Designing a minibinder against FabZ

The target is the 3-hydroxyacyl-[acyl-carrier-protein] dehydratase FabZ from Micromonosporaceae.

Target sequence: MDTAGIAAHIPHRYPMLLIDRVTAVTPGRSLVAVKAITATEPCYRRPAGAPALADFRYPPALLLESLAQAAVILATWTEPNPDVCQGRLELGASFRGVRFPARVYPGDLVEHRITLEKSLGDTSVISGVASVGGRPVLEVDQFVLAMRDVVSFLTPELQTA

Starting binder sequence: MKFKELSKKEQLKELIQFSVFAEEILKLLEKGKKPKKIKKDDKMTMEEYAAEMLEYYKEIQKQ

This is the structural model for those sequences.
Amino acid sequence: MDTAGIAAHIPHRYPMLLIDRVTAVTPGRSLVAVKAITATEPCYRRPAGAPALADFRYPPALLLESLAQAAVILATWTEPNPDVCQGRLELGASFRGVRFPARVYPGDLVEHRITLEKSLGDTSVISGVASVGGRPVLEVDQFVLAMRDVVSFLTPELQTA
Amino acid sequence: MKFKELSKKEQLKELIQFSVFAEEILKLLEKGKKPKKIKKDDKMTMEEYAAEMLEYYKEIQKQ
């Protein structure tokens, strides 16, 4: 699945479309996806000053978001949701056991390996590892996705008035 | 248009395009809590994640 296919599959958009390609999939079980990290990423915008390499660490929160987007692609493989106004959405409800064993910098190709551990009703339980050159950079023991109906989700406050 | 001027529905719609964890980010915004500083850069809680993503969203909007 190339970048155009990904954009047609999930609702995230520039500058938060954080998956470049899907390189392997076993539907209902596992997925491998990649994100190239470049010096032009919006997260590297900063005031003037003398930069150090430490200033170019890819933010851990964005690395986790990238992995979560790969998980959504797997969870929605047969039922894409590219439009926030239509259908059903997979949203992150919780995660557990998030670790960052090593840092990520521009020039790295991040590879996410996602496993769907359990699917029960509207809930998907996922584990994942992101790697650069085989070295783990992010580990997630448990990541929970919850399916939301767009109409119900976007109007919950109106139901209590 | 500023994010704060949007309705709750519009805010959530914006956040869904921004993050898989849109609902958790919105909950943090509604609480008004300031994020805690991350003590270790090798771990992350949902609260820390949502706070960093909200700050990043605000930074992008200043463009």
């Amino acid at each position: 699945m190339d970048t155009a296919g990904i954009a047609a599959h999930i609702p995230h958009r520039y500058p938060m479309l954080l998956i470049d390609r899907v390189t392997a999939v076993t539907p209902g079980r596992s997925l491998v996806a990649v994100k190239a990290i470049t010096a032009t990423e919006p997260c590297y915008r900063r005031p003037a000053g003398a930069p150090a390499l430490a200033d170019f660490r890819y933010p851990p929160a964005l690395l986790l978001e990238s992995l979560a987007q790969a998980a959504v692609i797997l969870a929605t493989w047969t039922e894409p949701n590219p439009d926030v106004c239509q259908g059903r959405l997979e949203l992150g409800a919780s995660f557990r056991g998030v670790r960052f064993p090593a840092r990520v910098y521009p020039g790295d190709l991040v590879e996410h390996r996602i496993t769907l551990e359990k699917s029960l009703g509207d809930t998907s339980v996922i584990s994942g590892v992101a790697s650069v050159g085989g070295r783990p950079v992010l580990e997630v023991d448990q990541f929970v996705l919850a399916m939301r109906d767009v109409v119900s989700f976007l109007t919950p406050e109106l139901q209590t008035a | 248009m500023k994010f704060k001027e949007l309705s709750k529905k519009e805010q959530l719609k914006e956040l869904i395009q921004f993050s898989v964890f849109a609902e958790e980010i919105l909950k943090l915004l509604e609480k008004g809590k300031k994020p805690k500083k991350i003590k270790k850069d090798d771990k992350m809680t949902m609260e820390e994640y949502a706070a960093e993503m909200l700050e990043y969203y605000k930074e992008i909007q200043k463009q």

All structures and binding effects here are computed, not measured, and may be mistaken.

Round 1. Problem: What happens on changing the binder's loop residues valine 20 to threonine and glutamine 63 to lysine? Solution: The design ranks about the same, so the start remains the baseline. Thr20 keeps valine's backbone hydrogen bonds to target Glu65 and Gly92, but trades some packing for hydrogen bonds to target His12 and Glu65. Binder Ser19 loses its bond to Glu65, and Lys63 loses glutamine's bond to target Arg45. Gains and losses may cancel.

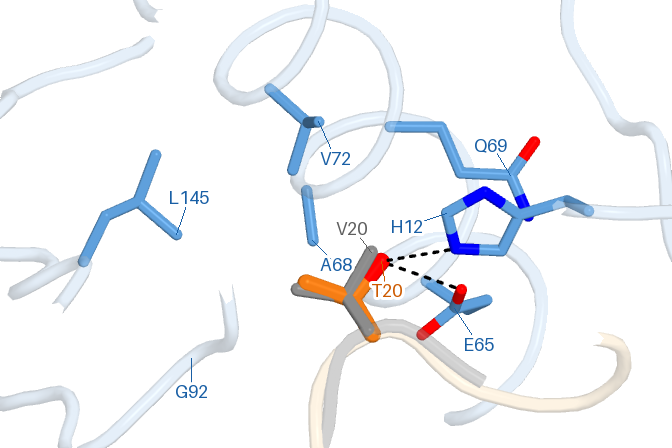
Valine 20 to threonine near target His12, Glu65 and Gly92, with the old side chain gray, the new orange and target residues blue. Throughout, dashed lines are the polar contacts of just the one model drawn; the discussion ignores those that don't recur across predictions.

Round 2. Problem: What about lysine 9 to arginine in the binder's first helix, with aspartate 41 to glutamate in a loop? Solution: Predicted stability hardly moves. Arg9 adds a hydrogen bond to the backbone of target Leu154, while Glu41 keeps the salt bridge to target Arg103 but loses Arg57. Neither is kept.

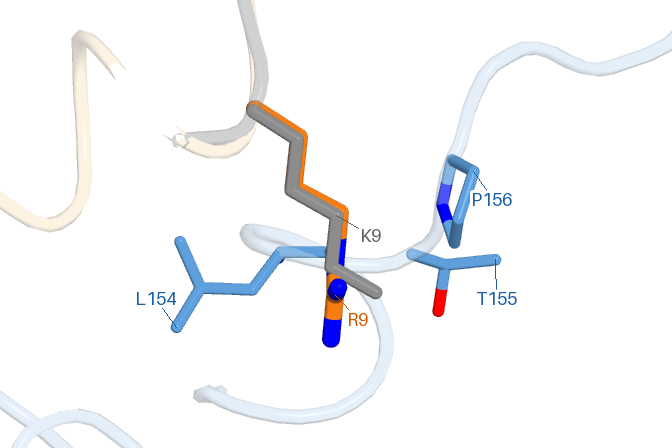
Lysine 9 to arginine beside target Leu154, Thr155 and Pro156.

Round 3. Problem: Does glutamate 30 to leucine, in the binder's second helix, matter? Solution: It ranks level with the baseline and is dropped. Neither side chain touches the target consistently.

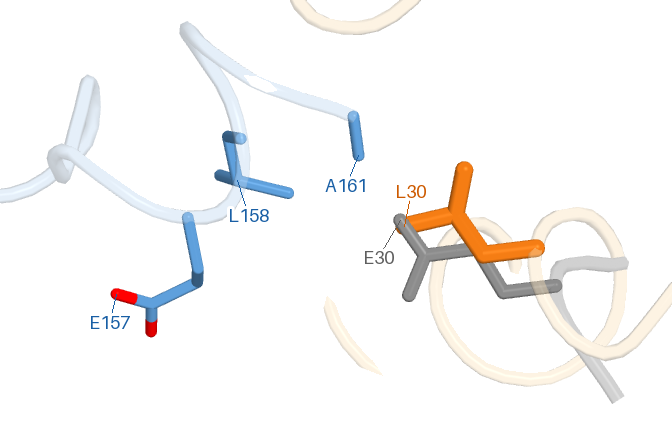
Glutamate 30 to leucine, with target Glu157, Leu158 and Ala161.

Round 4. Problem: How do phenylalanine 18 to leucine and serine 19 to tyrosine fare, where the binder's first helix ends? Solution: The pair is predicted to destabilize the complex and is discarded. Leu18 lies against target Met16, as phenylalanine does. Tyr19 joins it there, giving up serine's hydrogen bond to target Glu65, and binder Gln17 loses its backbone bond to target Arg13. The bulky ring may displace the loop, though either substitution could be responsible.

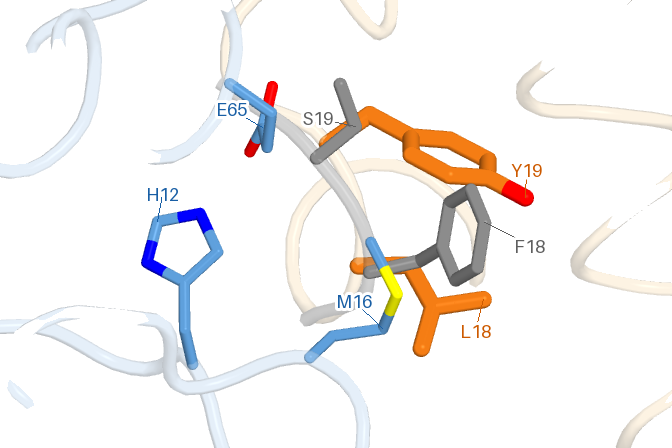
Phenylalanine 18 to leucine and serine 19 to tyrosine, with target His12, Met16 and Glu65.

Round 5. Problem: What follows from glutamate 23 to methionine in the binder's second helix? Solution: The rank is essentially unchanged, as is the baseline. Methionine keeps the contact with target Phe153 but forfeits the salt bridge to target Arg148, which therefore seems dispensable.

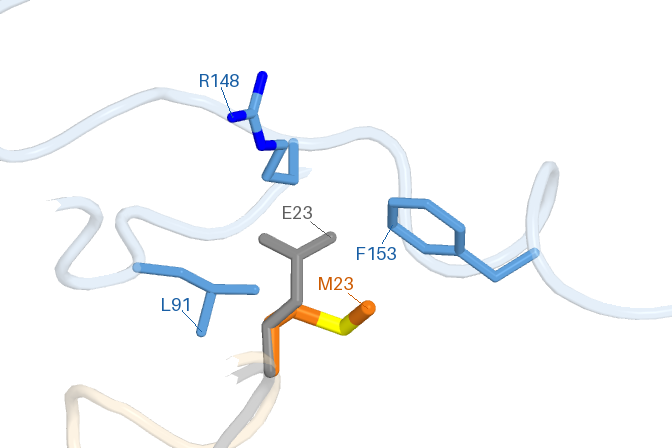
Glutamate 23 to methionine near target Leu91, Arg148 and Phe153.

Round 6. Problem: What if aspartate 41 to glutamate comes with glutamate 52 to leucine, in the binder's third helix? Solution: By the model, binding is about as likely, and neither is kept. This time Glu41 pairs with both target Arg57 and Arg103, as aspartate does. Leu52 simply takes over glutamate's contact with target Ala61.

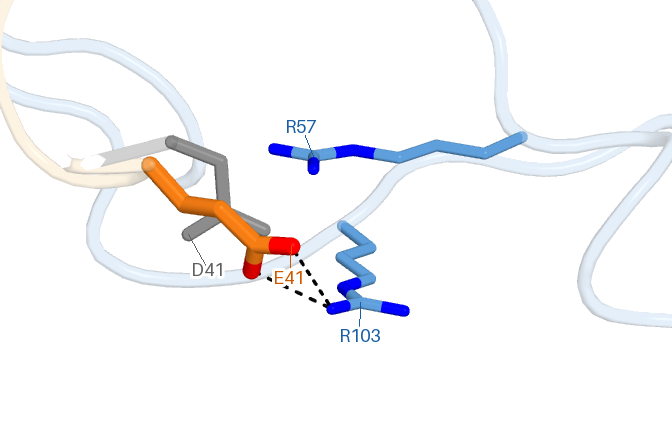
Aspartate 41 to glutamate, with target Arg57 and Arg103.

Round 7. Problem: What does isoleucine 16 to valine do in the binder's first helix? Solution: It ties with the baseline, which stands. The shorter side chain still meets target Val84 and Leu89 and exchanges Phe153 for Leu91, so this nonpolar patch appears to accept either size.

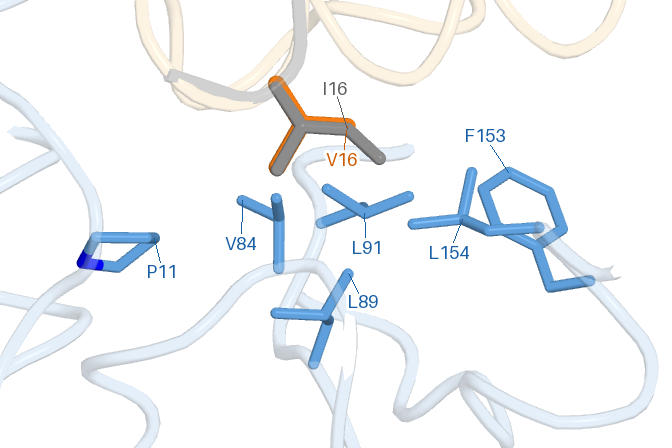
Isoleucine 16 to valine among target Val84, Leu89, Leu91 and Phe153.

Round 8. Problem: How does methionine 53 to aspartate, in the binder's third helix, compare? Solution: The design is less likely to bind, by the model, and is set aside. Methionine rests against target Ala61, Leu62 and Glu65. Aspartate loses that packing and brings its negative charge close to Glu65, probably causing repulsion. The binder's links to target Arg103 and the Phe100 backbone also disappear.

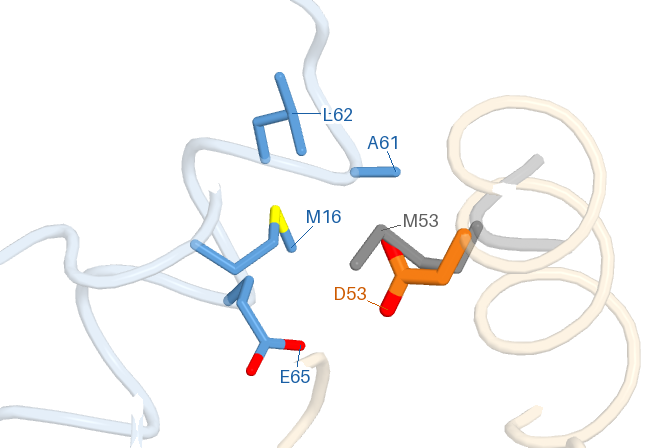
Methionine 53 to aspartate beside target Ala61, Leu62 and Glu65.

Round 9. Problem: What comes of glutamine 17 to glycine in the binder's first helix, plus lysine 39 to glutamate in a loop? Solution: The pair ranks much like the baseline and is not kept. Gly17 only grazes the target and lacks glutamine's backbone bond to target Arg13, apparently at little cost. Position 39 has no lasting contact with either charge.

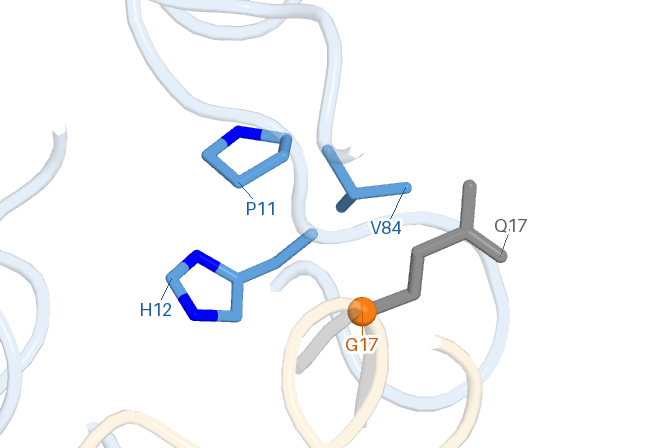
Glutamine 17 to glycine near target Pro11, His12 and Val84.

Round 10. Problem: And lysine 9 to leucine in the binder? Solution: Predicted stability holds steady, and lysine stays. Both residues lean on target Leu154, suggesting that this contact uses the hydrocarbon chain and needs no charge.

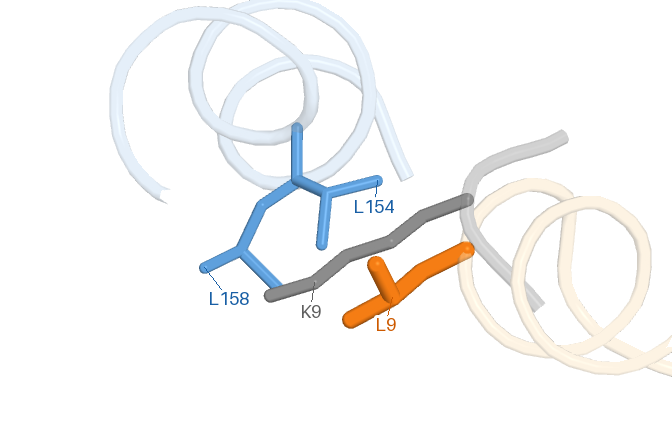
Leucine replacing lysine 9, with target Leu154 and Leu158.

Round 11. Problem: What is the effect of leucine 29 to tyrosine in the binder's second helix, with isoleucine 38 to lysine in a loop? Solution: The design ranks better, and both substitutions enter the baseline. Neither position has a stable target contact before or after, so contacts do not explain the gain. An effect on the binder's own fold is possible, from either or both.

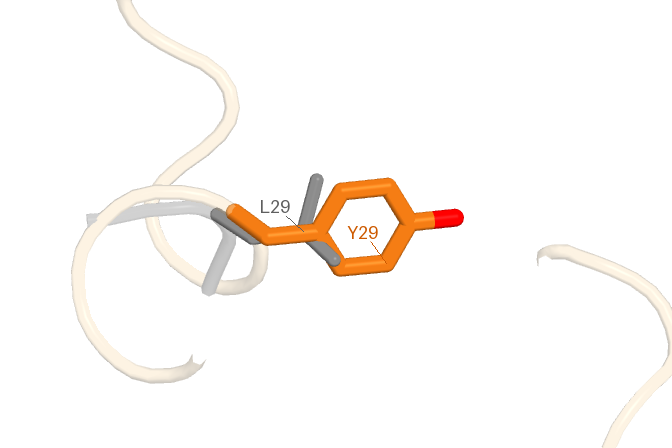
Leucine 29 to tyrosine, with no target residue near enough to draw.

Round 12. Problem: How does the binder respond to glutamate 23 to aspartate and, in its third helix, tyrosine 49 to phenylalanine? Solution: It ranks about level, and neither carries forward. Asp23 leaves target Arg148 and Leu91 for Phe153. Phe49 cannot make tyrosine's hydrogen bond to target Glu65 but still packs against target Ala61, Leu64 and Phe95, so the ring seems more important than the hydroxyl.

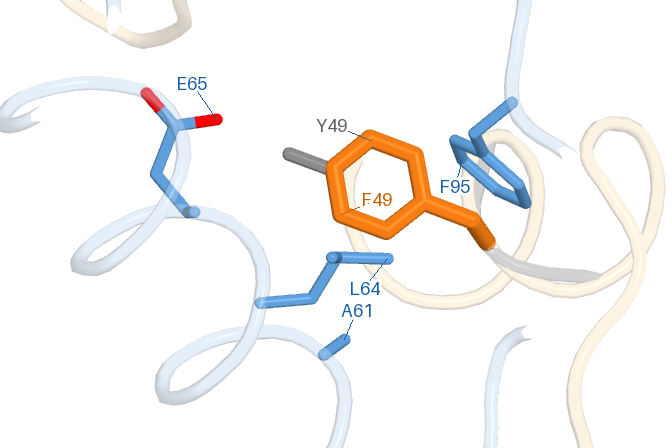
Tyrosine 49 to phenylalanine among target Ala61, Leu64, Glu65 and Phe95.

Round 13. Problem: Does glutamate 30 to lysine in the binder make a difference? Solution: The model finds binding about equally likely, so glutamate stays. The reversed charge, like leucine earlier, has no regular partner on the target.

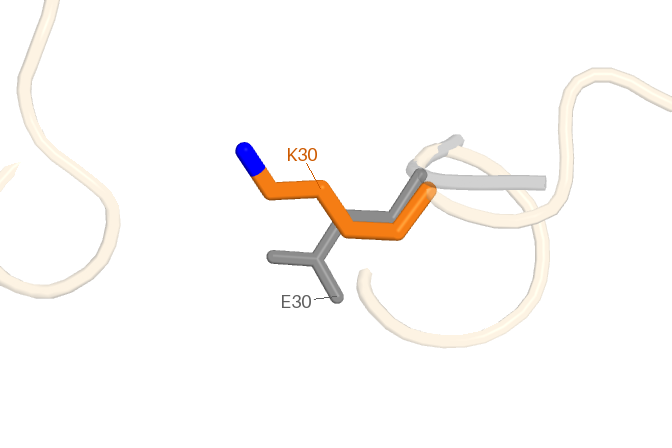
Glutamate 30 to lysine, with no target residue within drawing range.

Round 14. Problem: What about lysine 43 to glutamate in a binder loop? Solution: The rank barely shifts, and the baseline remains. Either residue only brushes target Val98 and Phe100, which offer no side-chain charge to pair with.

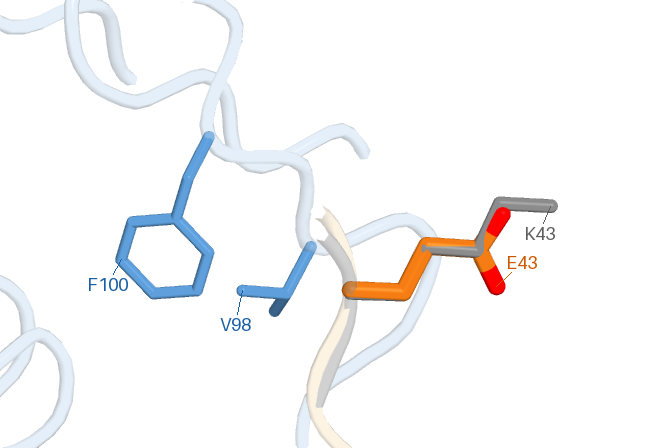
Lysine 43 to glutamate near target Val98 and Phe100.

Round 15. Problem: What does valine 20 to proline do to the binder? Solution: It is predicted to destabilize the complex greatly and is discarded. Proline still touches target Ala68, Gln69 and Val72 and bonds to Gly92, but it has no backbone NH, and valine's hydrogen bond to target Glu65 is lost. That loss, along with a stiffer loop, is a plausible cause.

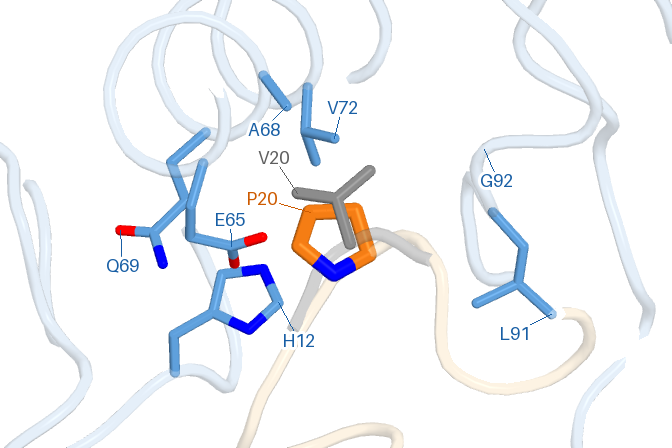
Valine 20 to proline, with target Glu65, Ala68, Val72 and Gly92.

Round 16. Problem: How do valine 20 to methionine and aspartate 42 to alanine, both in binder loops, fare together? Solution: They rank far worse, and both are dropped. Met20 retains valine's backbone bonds and also reaches target His12 and Leu91, but binder Phe21 loses contact with target Ala68. Ala42 keeps aspartate's backbone bond to target Phe100. Methionine may crowd its site, though the alanine cannot be ruled out.

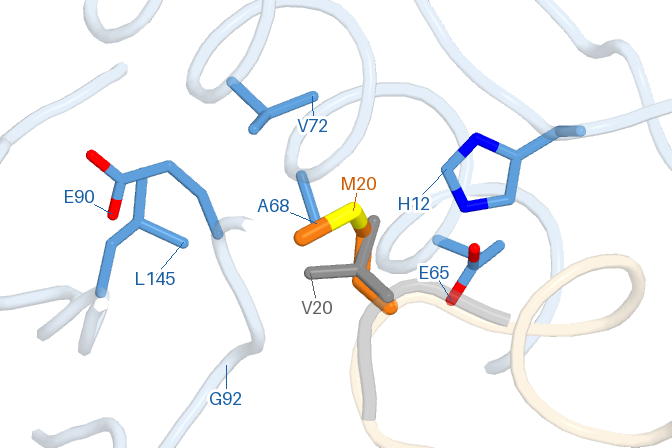
Valine 20 to methionine near target His12, Glu65, Ala68 and Val72.

Round 17. Problem: What results from methionine 44 to asparagine, in the loop before the binder's third helix? Solution: By the model, binding becomes less likely, so methionine stays. It fits against target Pro60, Ala61 and Phe100, whereas the short, polar asparagine hardly reaches the target. Binder Asp42 also loses its backbone bond to Phe100, suggesting that methionine anchors this loop.

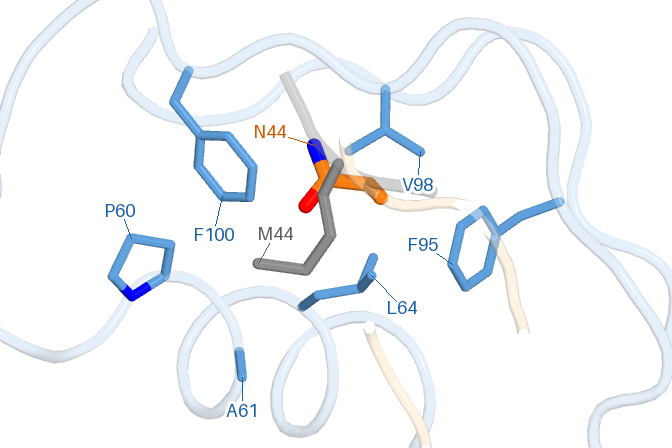
Methionine 44 to asparagine beside target Pro60, Ala61, Phe95 and Phe100.

Round 18. Problem: Does glutamate 24 to asparagine, in the binder's second helix, alter the prediction? Solution: It ranks alongside the baseline and is not adopted. Both side chains merely skim target Gly92 and Ala93.

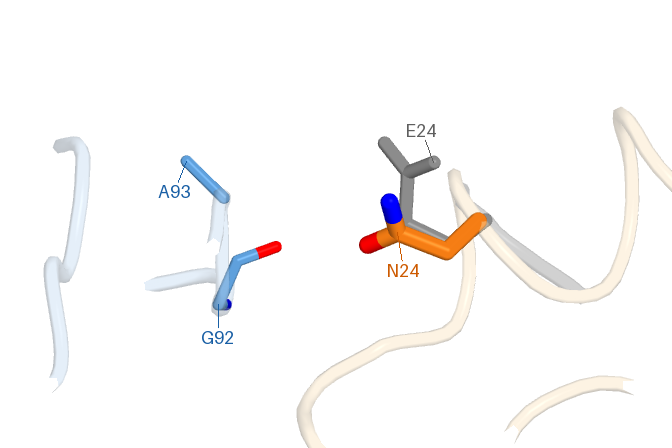
Glutamate 24 to asparagine near target Gly92 and Ala93.

Round 19. Problem: What happens with alanine 22 to glycine, at the start of the binder's second helix? Solution: It is predicted to stabilize the complex and joins the baseline. Neither residue holds a target contact. However, binder Gln17 swaps its backbone bond with target Arg13 for bonds to target Pro11 and His12, and binder Ile16 gains target Leu91. Glycine's flexibility may let the neighboring segment settle differently.

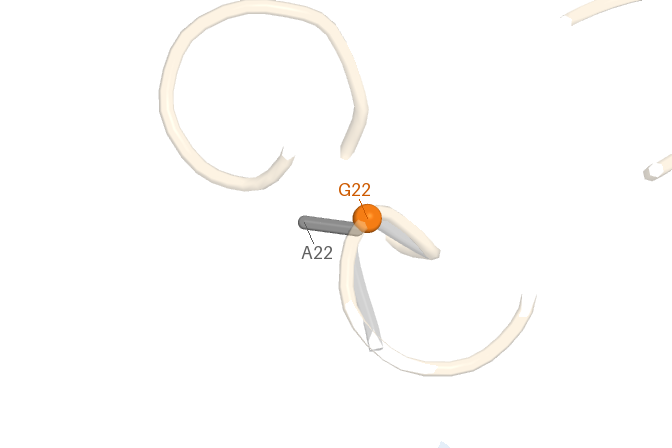
Alanine 22 to glycine, with no target residue close enough to show.

The best design combines alanine 22 to glycine, leucine 29 to tyrosine and isoleucine 38 to lysine. It ranks far better than the start, and its interface is predicted with confidence.

Final binder sequence: MKFKELSKKEQLKELIQFSVFGEEILKLYEKGKKPKKKKKDDKMTMEEYAAEMLEYYKEIQKQ

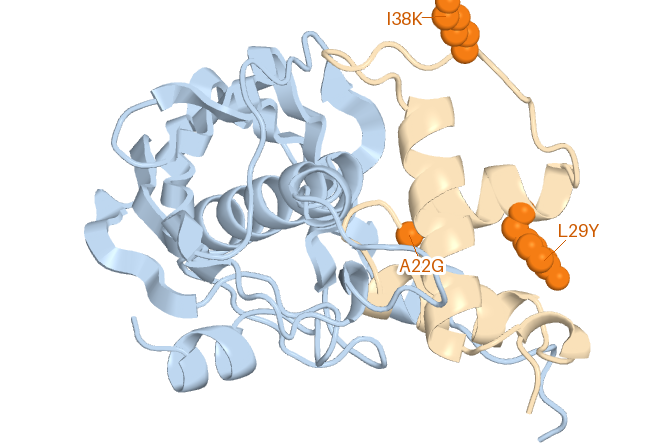
The final complex, with the target pale blue, the binder pale orange and side chains that differ from the start as orange spheres.

The predictions favor a compact residue at binder position 20, valine or perhaps threonine, whose backbone bonds to target Glu65 and Gly92. They favor long nonpolar side chains at 44 and 53, covering target Pro60, Ala61, Leu62 and Phe100. An aromatic ring suits 49, a branched nonpolar residue suits 16, and either acidic residue suits 41, facing target Arg57 and Arg103. Binder Phe21 and Tyr56 also make extensive contacts, but are never varied.

The predictions disfavor proline at 20, aspartate at 53 beside target Glu65, and asparagine at 44. Bulkier residues at 19 or 20 are suspect, though tested only alongside other substitutions. Charge seems to matter little at 9, 23, 30 and 43. Beyond preserving the interface, the predictions favor Gly22 and the pairing of Tyr29 with Lys38, none of which steadily touches the target.